# Mutating a nanobody against RraB

The target is the bacterial ribonuclease E inhibitor RraB: MTQTLNRLRKLQITDDEELKLEYFFYTNTQNKAAQLAAEMEKLHYTVKHGVSAGDKNLFIVTGWTTRMKMSDEIVRKWTNKMCETGYIFDCEFDGWETNPDQDDSE

The starting nanobody, numbered sequentially along its chain: EVQLVESGGGLVQAGGSLRLSCAASGSTFSLIRSRWYRQAPGKQRELVASIGFDGSTNYVDSVKGRFTISRDNAENTLYLQMNSLKPEDTAVYYCWDRYIGPGRQSYWGQGTQVTVSS

Structure prediction before any mutation:
Amino acid sequence: MTQTLNRLRKLQITDDEELKLEYFFYTNTQNKAAQLAAEMEKLHYTVKHGVSAGDKNLFIVTGWTTRMKMSDEIVRKWTNKMCETGYIFDCEFDGWETNPDQDDSE
Amino acid sequence: EVQLVESGGGLVQAGGSLRLSCAASGSTFSLIRSRWYRQAPGKQRELVASIGFDGSTNYVDSVKGRFTISRDNAENTLYLQMNSLKPEDTAVYYCWDRYIGPGRQSYWGQGTQVTVSS
Repeated sequence: MTQTLNRLRKLQITDDEELKLEYFFYTNTQNKAAQLAAEMEKLHYTVKHGVSAGDKNLFIVTGWTTRMKMSDEIVRKWTNKMCETGYIFDCEFDGWETNPDQDDSE
Repeated sequence: EVQLVESGGGLVQAGGSLRLSCAASGSTFSLIRSRWYRQAPGKQRELVASIGFDGSTNYVDSVKGRFTISRDNAENTLYLQMNSLKPEDTAVYYCWDRYIGPGRQSYWGQGTQVTVSS
């Protein structure tokens, strides 16, 4: 996690910048994916879920968070929350990505 | 250890077209998202287009209506069709894939140069 923020710092993204994070989960049933997707909607995140085109036994939950500050503490706390939420719904949190040049079309 | 190789770049006059390809090889996990980025001299790398696991697409405003991202899953190849090219589209174009599963989760290509002359 800190290594990803270090890469963003090399792109001159500071602690005070607010970005949306693209999150990724996977699981082995549609029902688990749908339940997690509903939880993500409660957080006001955008979300899509469904079966992977490349693996019919793999179900995906992904989307974008609301904007958050890119401080190490905030992102680490958020990551821990995503791991805990995934555990509750039996979905594996597979990490996050972001785009430094975001706009609302993402 | 996925390897991404772009091709199809080159020199083209304004108003012309190019089709970029990005072939993925090596051991792969399930692909979740593909993107094209570009970086002009002296500027930050910027997102151009993305395509998700459900086939949904997104574009930066400056290329909407001119560029089309697509993917052939059987050939494991990502495409960017670029029409009505403008000098401001001049950049190195990079493909990017995100995979789900243990180990490395995203990969970059080495880039292909697109130069649009006026």

All structures and effects on binding described here come from computation, not experiment.

## S56G+R98K

Binder S56, in CDR2, hydrogen-bonds to target K48. In CDR3, R98 lies against target F24 and E97, forms salt bridges with D94 and E97, and hydrogen-bonds to the D94 backbone.

Carrying S56G+R98K, the modelled complex appears less stable than the template, the best design so far. No reliable pose emerges. Glycine lacks serine's hydroxyl, and lysine keeps the charge but not arginine's flat, hydrogen-bonding guanidinium; either could matter. The template changes only when a mutant beats it.

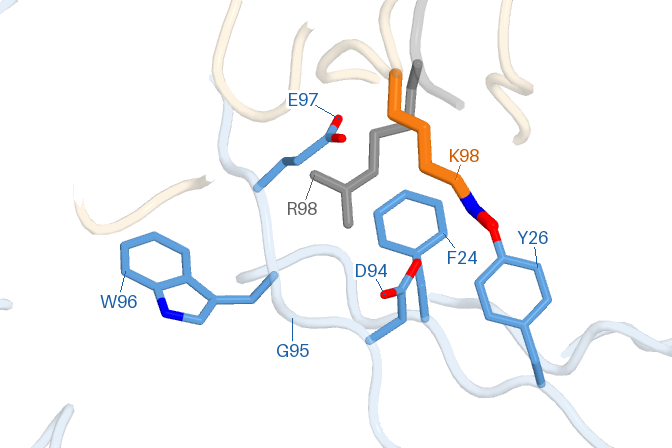
R98K near target F24, D94 and E97, with the old side chain gray, the new orange and target residues blue. Here and below, any dashes link polar atoms that lie close in one sampled model; the description keeps to bonds found in a majority of the models.

## R33I+G101Y

Binder R33, in CDR1, forms a salt bridge with target E22, while G101 in CDR3 only grazes target Y26 and D94.

Benchmarked against the template, this mutant ranks far higher for predicted binding and replaces it. The pose shifts: I33 meets target F24, binder F53 gains a backbone hydrogen bond with target A53, and binder R104 pairs with target D94. Y101 makes no consistent contact here, suggesting that isoleucine's hydrophobic fit against F24 matters more, though neither mutation is tested alone.

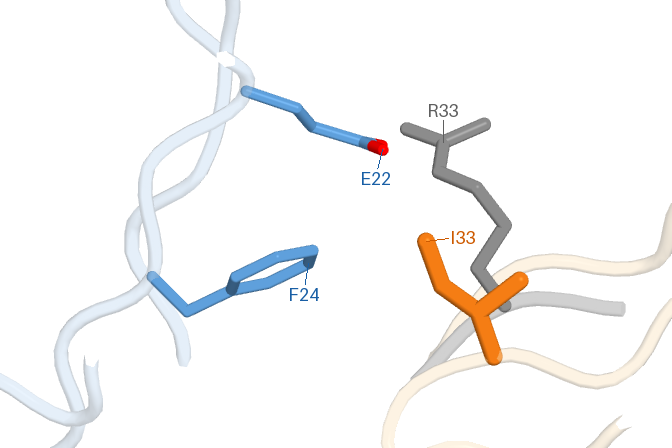
R33I beside target E22 and F24.

## R35L+F53W+S56E

Binder R35 pairs with target E22, and S56 bonds to target K48. F53, in CDR2, rests on the target's K48–G50 strand, I60 and T62.

Scoring places this mutant's predicted binding far below the template's. It has no dependable pose. Leucine cannot form the salt bridge, and tryptophan may be too bulky.

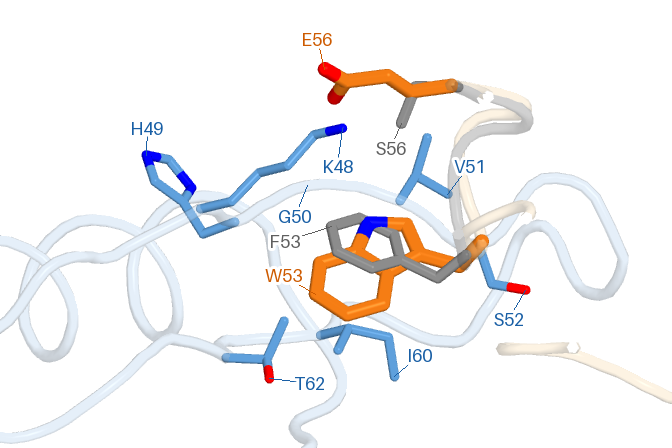
F53W and S56E near target K48, G50 and I60, overlaid on the earlier pose.

## R98P+S106P

Binder R98 bridges target D94 and E97, and S106, late in CDR3, hydrogen-bonds to E97.

The predicted outcome is a large loss of binding. The model finds no convincing placement. Proline offers these acids neither charge nor a hydrogen-bond donor, and may distort the loop.

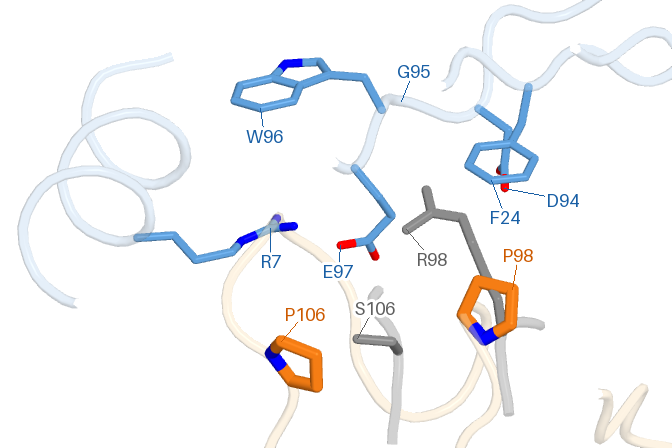
R98P and S106P near target D94 and E97, overlaid on the earlier pose.

## R98S+I100P

Binder R98 covers target F24 and the neighbouring acids, while I100, also in CDR3, touches target Y26, L58 and D94.

With these mutations, the binder is expected to hold the target much less firmly. Its position is uncertain. Serine is probably too short to replace arginine, and proline may bend CDR3.

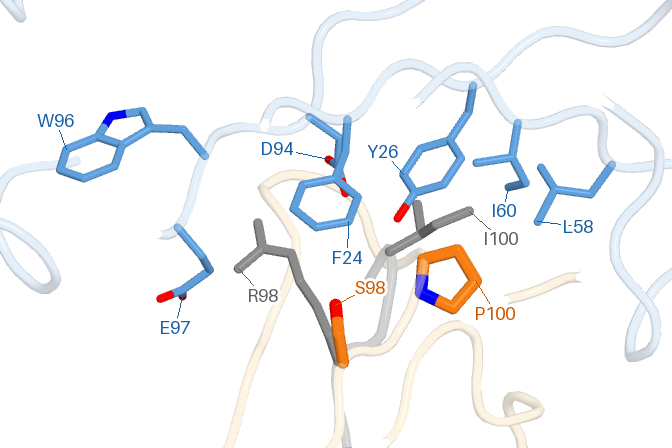
R98S and I100P among target F24, Y26, L58 and D94.

## L31K+G52D+Q105K

Binder L31 in CDR1 brushes target S52, G52 in CDR2 has no lasting contact, and Q105 in CDR3 skims target E97.

The predicted grip tightens, and this mutant becomes the template. D52 forms a salt bridge with target K48, and K105 takes over from binder R104 in pairing with target D94. K31 finds no regular partner. Complementary charges plausibly explain the gain, although their separate shares are unknown.

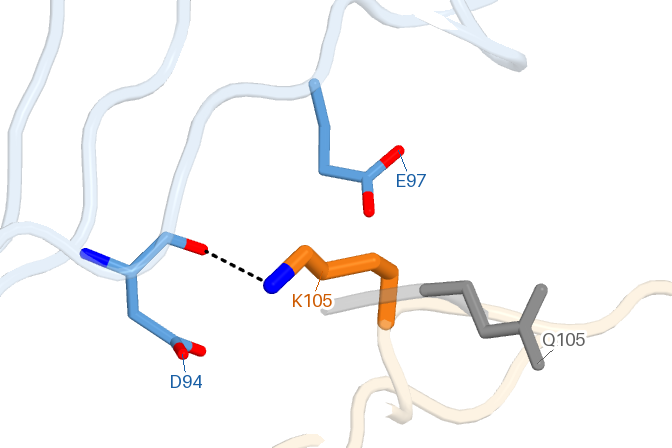
Q105K beside target D94 and E97.

## G55S+Y101R+S106R

Binder G55, in CDR2, grazes target A53. In this template Y101 touches target Y26 and bonds through its backbone to D94, while S106 bonds to target E97.

The modelled complex appears far less stable. R101 pairs with D94, but the pose moves, R106 hardly reaches E97, and binder R98 and I100 lose their packing on target E97 and Y26, respectively. A new salt bridge apparently cannot offset the disruption.

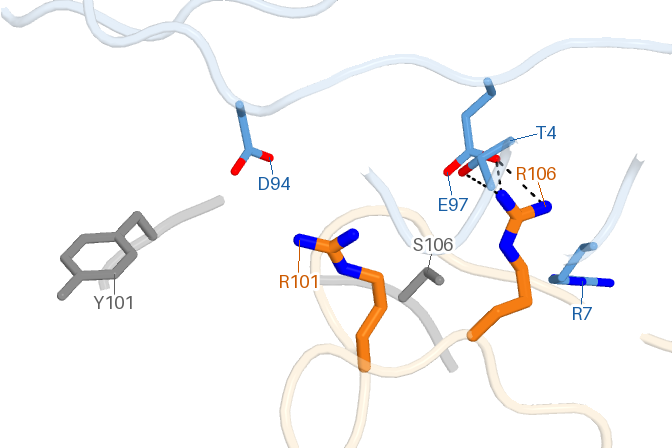
S106R and Y101R near target R7, D94 and E97, with the old binder overlaid on the new pose.

## I33P+F53L+Y101L

Binder I33 touches target F24, F53 spans target K48–V51, I60 and T62, and Y101 leans on target Y26.

This mutant ranks far below the template for predicted binding. No trustworthy pose results. Leucine lacks phenylalanine's flat face, and proline may strain the backbone, so hydrophobicity alone seems insufficient.

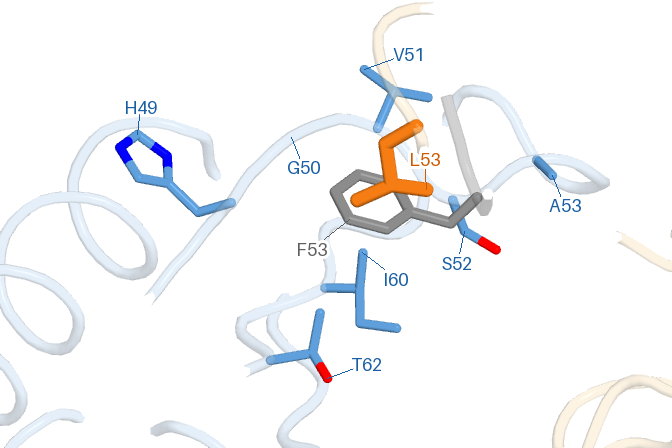
F53L near target G50, V51, I60 and T62.

## D54N+R98L+I100P

Binder D54, in CDR2, pairs with target K48. R98 engages target D94 and E97, and I100 touches target Y26 and D94.

Computed binding falls far below the template's. The arrangement is unresolved, but neutralizing charges that face opposite charges is a likely cost, as is the proline.

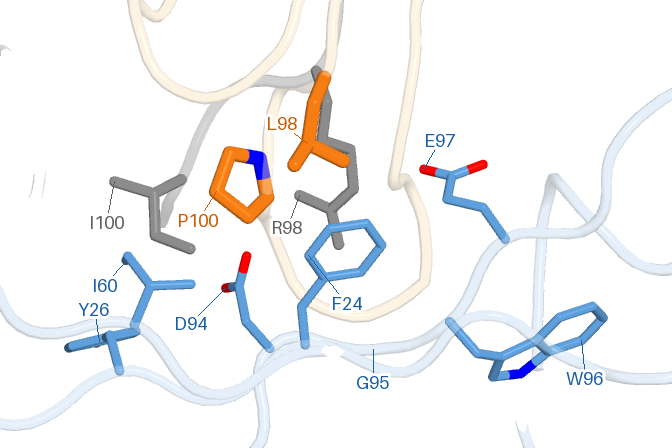
R98L and I100P near target F24, Y26 and D94, overlaid on the earlier pose.

## R98H+K105H

Binder R98 and K105 both form salt bridges with target D94, and R98 also reaches E97.

The predicted outcome is a large loss of binding. H98 still touches target F24 and hydrogen-bonds to D94, but H105 disengages and these salt bridges vanish. Histidine, shorter and mostly neutral, seems a poor match for this acidic patch.

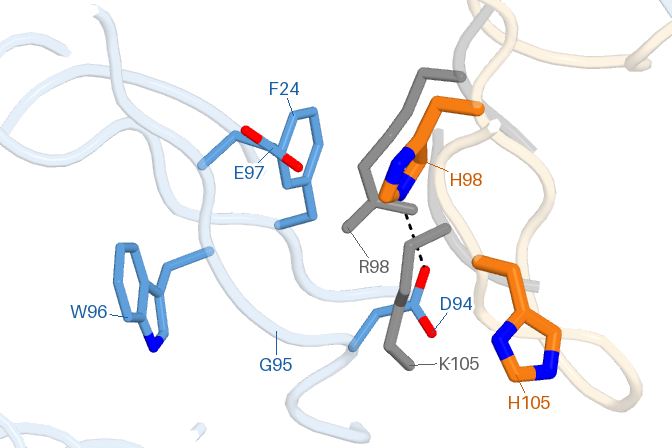
R98H and K105H near target F24, D94 and E97.

## K105R+S106F

Binder K105 pairs with target D94, and S106 bonds to target E97.

The binder is predicted to hold much less firmly. R105 keeps the salt bridge, but F106 only brushes E97, and the shifted pose costs binder R98 its packing there. A bulky ring replacing the hydroxyl is the likelier cause.

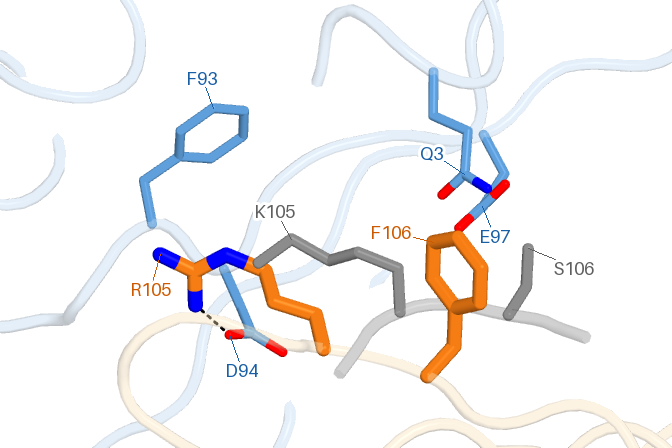
K105R and S106F near target Q3, D94 and E97.

## I33R+K105Q+S106P

Binder I33 sits against target F24, while K105 and S106 engage target D94 and E97, respectively.

The predicted grip loosens greatly. In a shifted pose, R33 touches F24 and regains target E22, Q105 bonds to target Q3 instead of D94, and P106 loses the E97 bond. The restored salt bridge seemingly fails to repay the CDR3 losses.

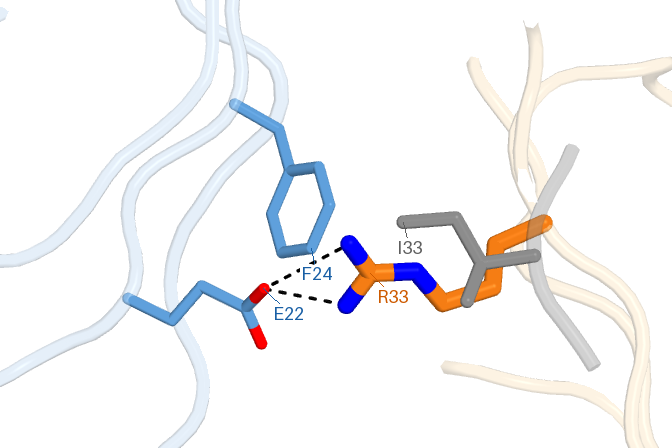
I33R beside target E22 and F24.

## R35K+F53Y

Binder R35 pairs with target E22, and F53 covers target K48–V51, I60 and T62.

Despite these conservative swaps, the modelled complex appears far less stable. K35 keeps the salt bridge. Y53 hydrogen-bonds to the target H49 backbone but loses K48, V51, I60 and the A53 backbone bond. Its hydroxyl may draw the ring out of a snug fit.

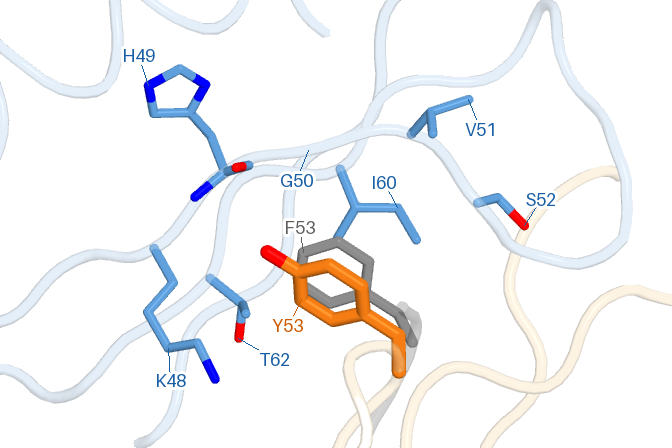
F53Y near target H49, G50, I60 and T62.

## D52R+F53Y+S106K

Binder D52 pairs with target K48, F53 lies along the same target strand, and S106 bonds to target E97.

Against the template, this mutant ranks far lower for predicted binding. It settles into no clear pose. R52 may repel K48, compounding any cost of the other mutations.

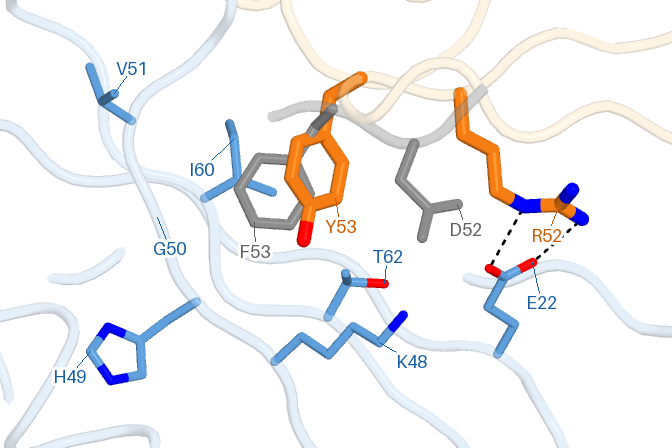
F53Y and D52R near target K48, G50 and I60.

## D52S+F53H+R104Y

Binder D52 and F53 both contact target K48, while R104 in CDR3 now only grazes target D94.

Scoring puts predicted binding far below the template's. The placement is unreliable. Serine gives up a salt bridge, and histidine's smaller, polar ring probably packs less well than phenylalanine's.

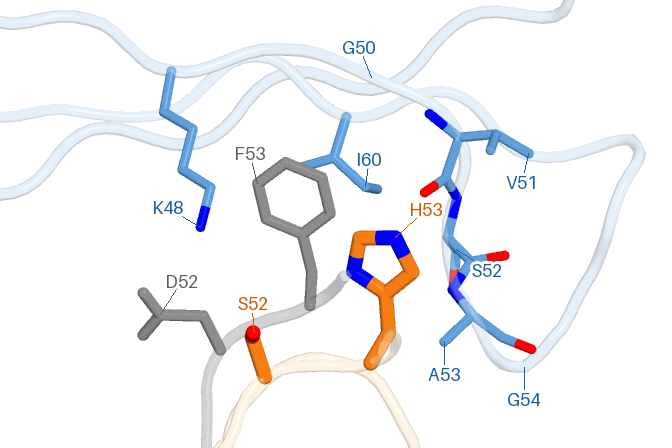
F53H and D52S near target K48, G50 and I60, overlaid on the earlier pose.

## F53H+G55L

Binder F53 bonds through its backbone to target A53, which binder G55 lightly touches.

The computed outcome is a large loss of binding. There is no credible pose. Histidine is again suspect, though leucine could also strain a turn that suits glycine.

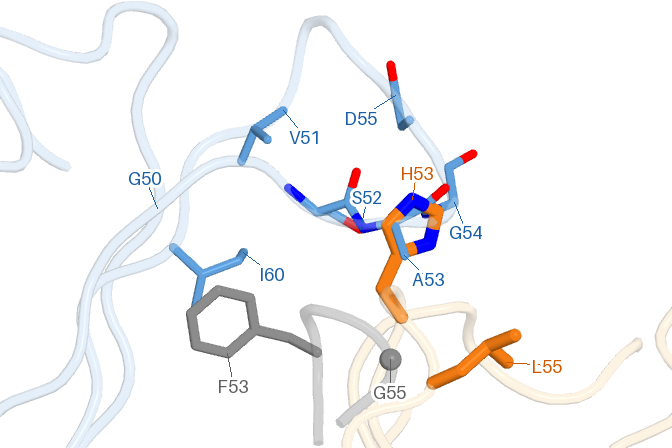
F53H and G55L near target V51, A53 and I60, overlaid on the earlier pose.

## Y101G+R104E

Binder Y101 touches target Y26 and makes a backbone bond to D94, which binder R104 scarcely reaches.

The binder is predicted to hold more firmly, making this mutant the template. G101 keeps the backbone bond and binder I100 regains target L58, so the tyrosine ring appears dispensable. E104 has no consistent partner, and the contacts do not explain its role.

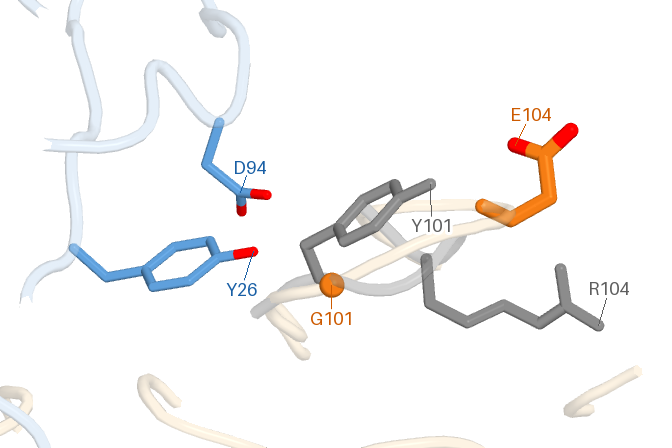
Y101G and R104E near target Y26 and D94.

## F53Y+R98M

Binder F53 covers the target strand around G50, and R98 joins target F24, D94 and E97.

The predicted grip loosens sharply. No well-defined complex forms. Methionine offers length without charge, and tyrosine may again fit poorly.

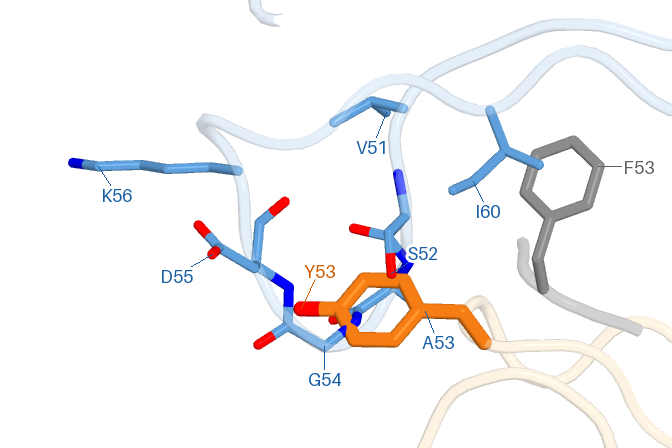
F53Y near target V51, A53 and I60, overlaid on the earlier pose.

## I33R+D52G+E104R

Binder I33 touches target F24, D52 pairs with target K48, and E104 has no regular contact.

With these starting residues restored, the modelled complex appears far less stable. R33 trades F24 for target E22, while G52 and R104 find no lasting partners. The pose shifts and binder F53 loses target V51 and A53. This suggests that I33, D52 or both help seat the binder.

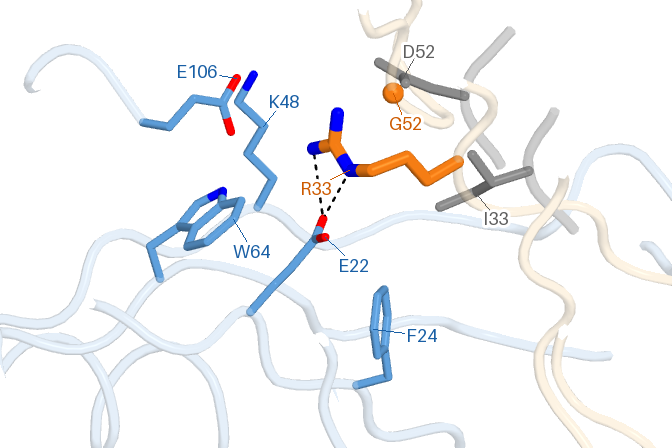
I33R and D52G near target E22, F24 and K48.

## What the predictions favor against RraB

The best design carries L31K+R33I+G52D+R104E+Q105K, with position 101 back to glycine: EVQLVESGGGLVQAGGSLRLSCAASGSTFSKIISRWYRQAPGKQRELVASIDFDGSTNYVDSVKGRFTISRDNAENTLYLQMNSLKPEDTAVYYCWDRYIGPGEKSYWGQGTQVTVSS

Its predicted binding is far better than the starting design's, with a confidently modelled interface.

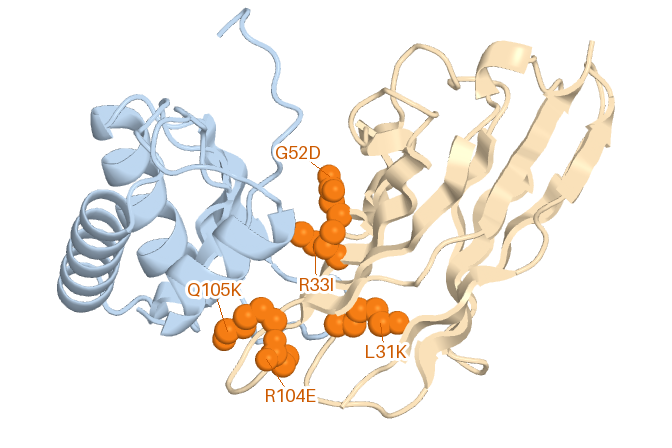
The final complex, target pale blue and binder pale orange, with side chains that differ from the start as orange spheres.

The predictions favor a binder anchored by F53, a flat nonpolar ring on target K48–V51, I60 and T62, and by R98, a long, positively charged side chain spanning target F24, D94 and E97. Every mutant replacing either scores worse, though always alongside other mutations.

Around these anchors, they favor hydrophobic I33 against target F24, and I100 against target Y26 and L58. Charges should complement the target: binder R35 for E22, K105 for D94, and acidic D52 and D54, with S56's hydroxyl, for K48. Small residues suit binder positions 101 and 106, where glycine's backbone bonds to target D94 and serine's side chain to E97.

The predictions disfavor prolines at these contacts, larger residues at binder positions 55 and 106, and new polar contacts that come at the cost of established packing.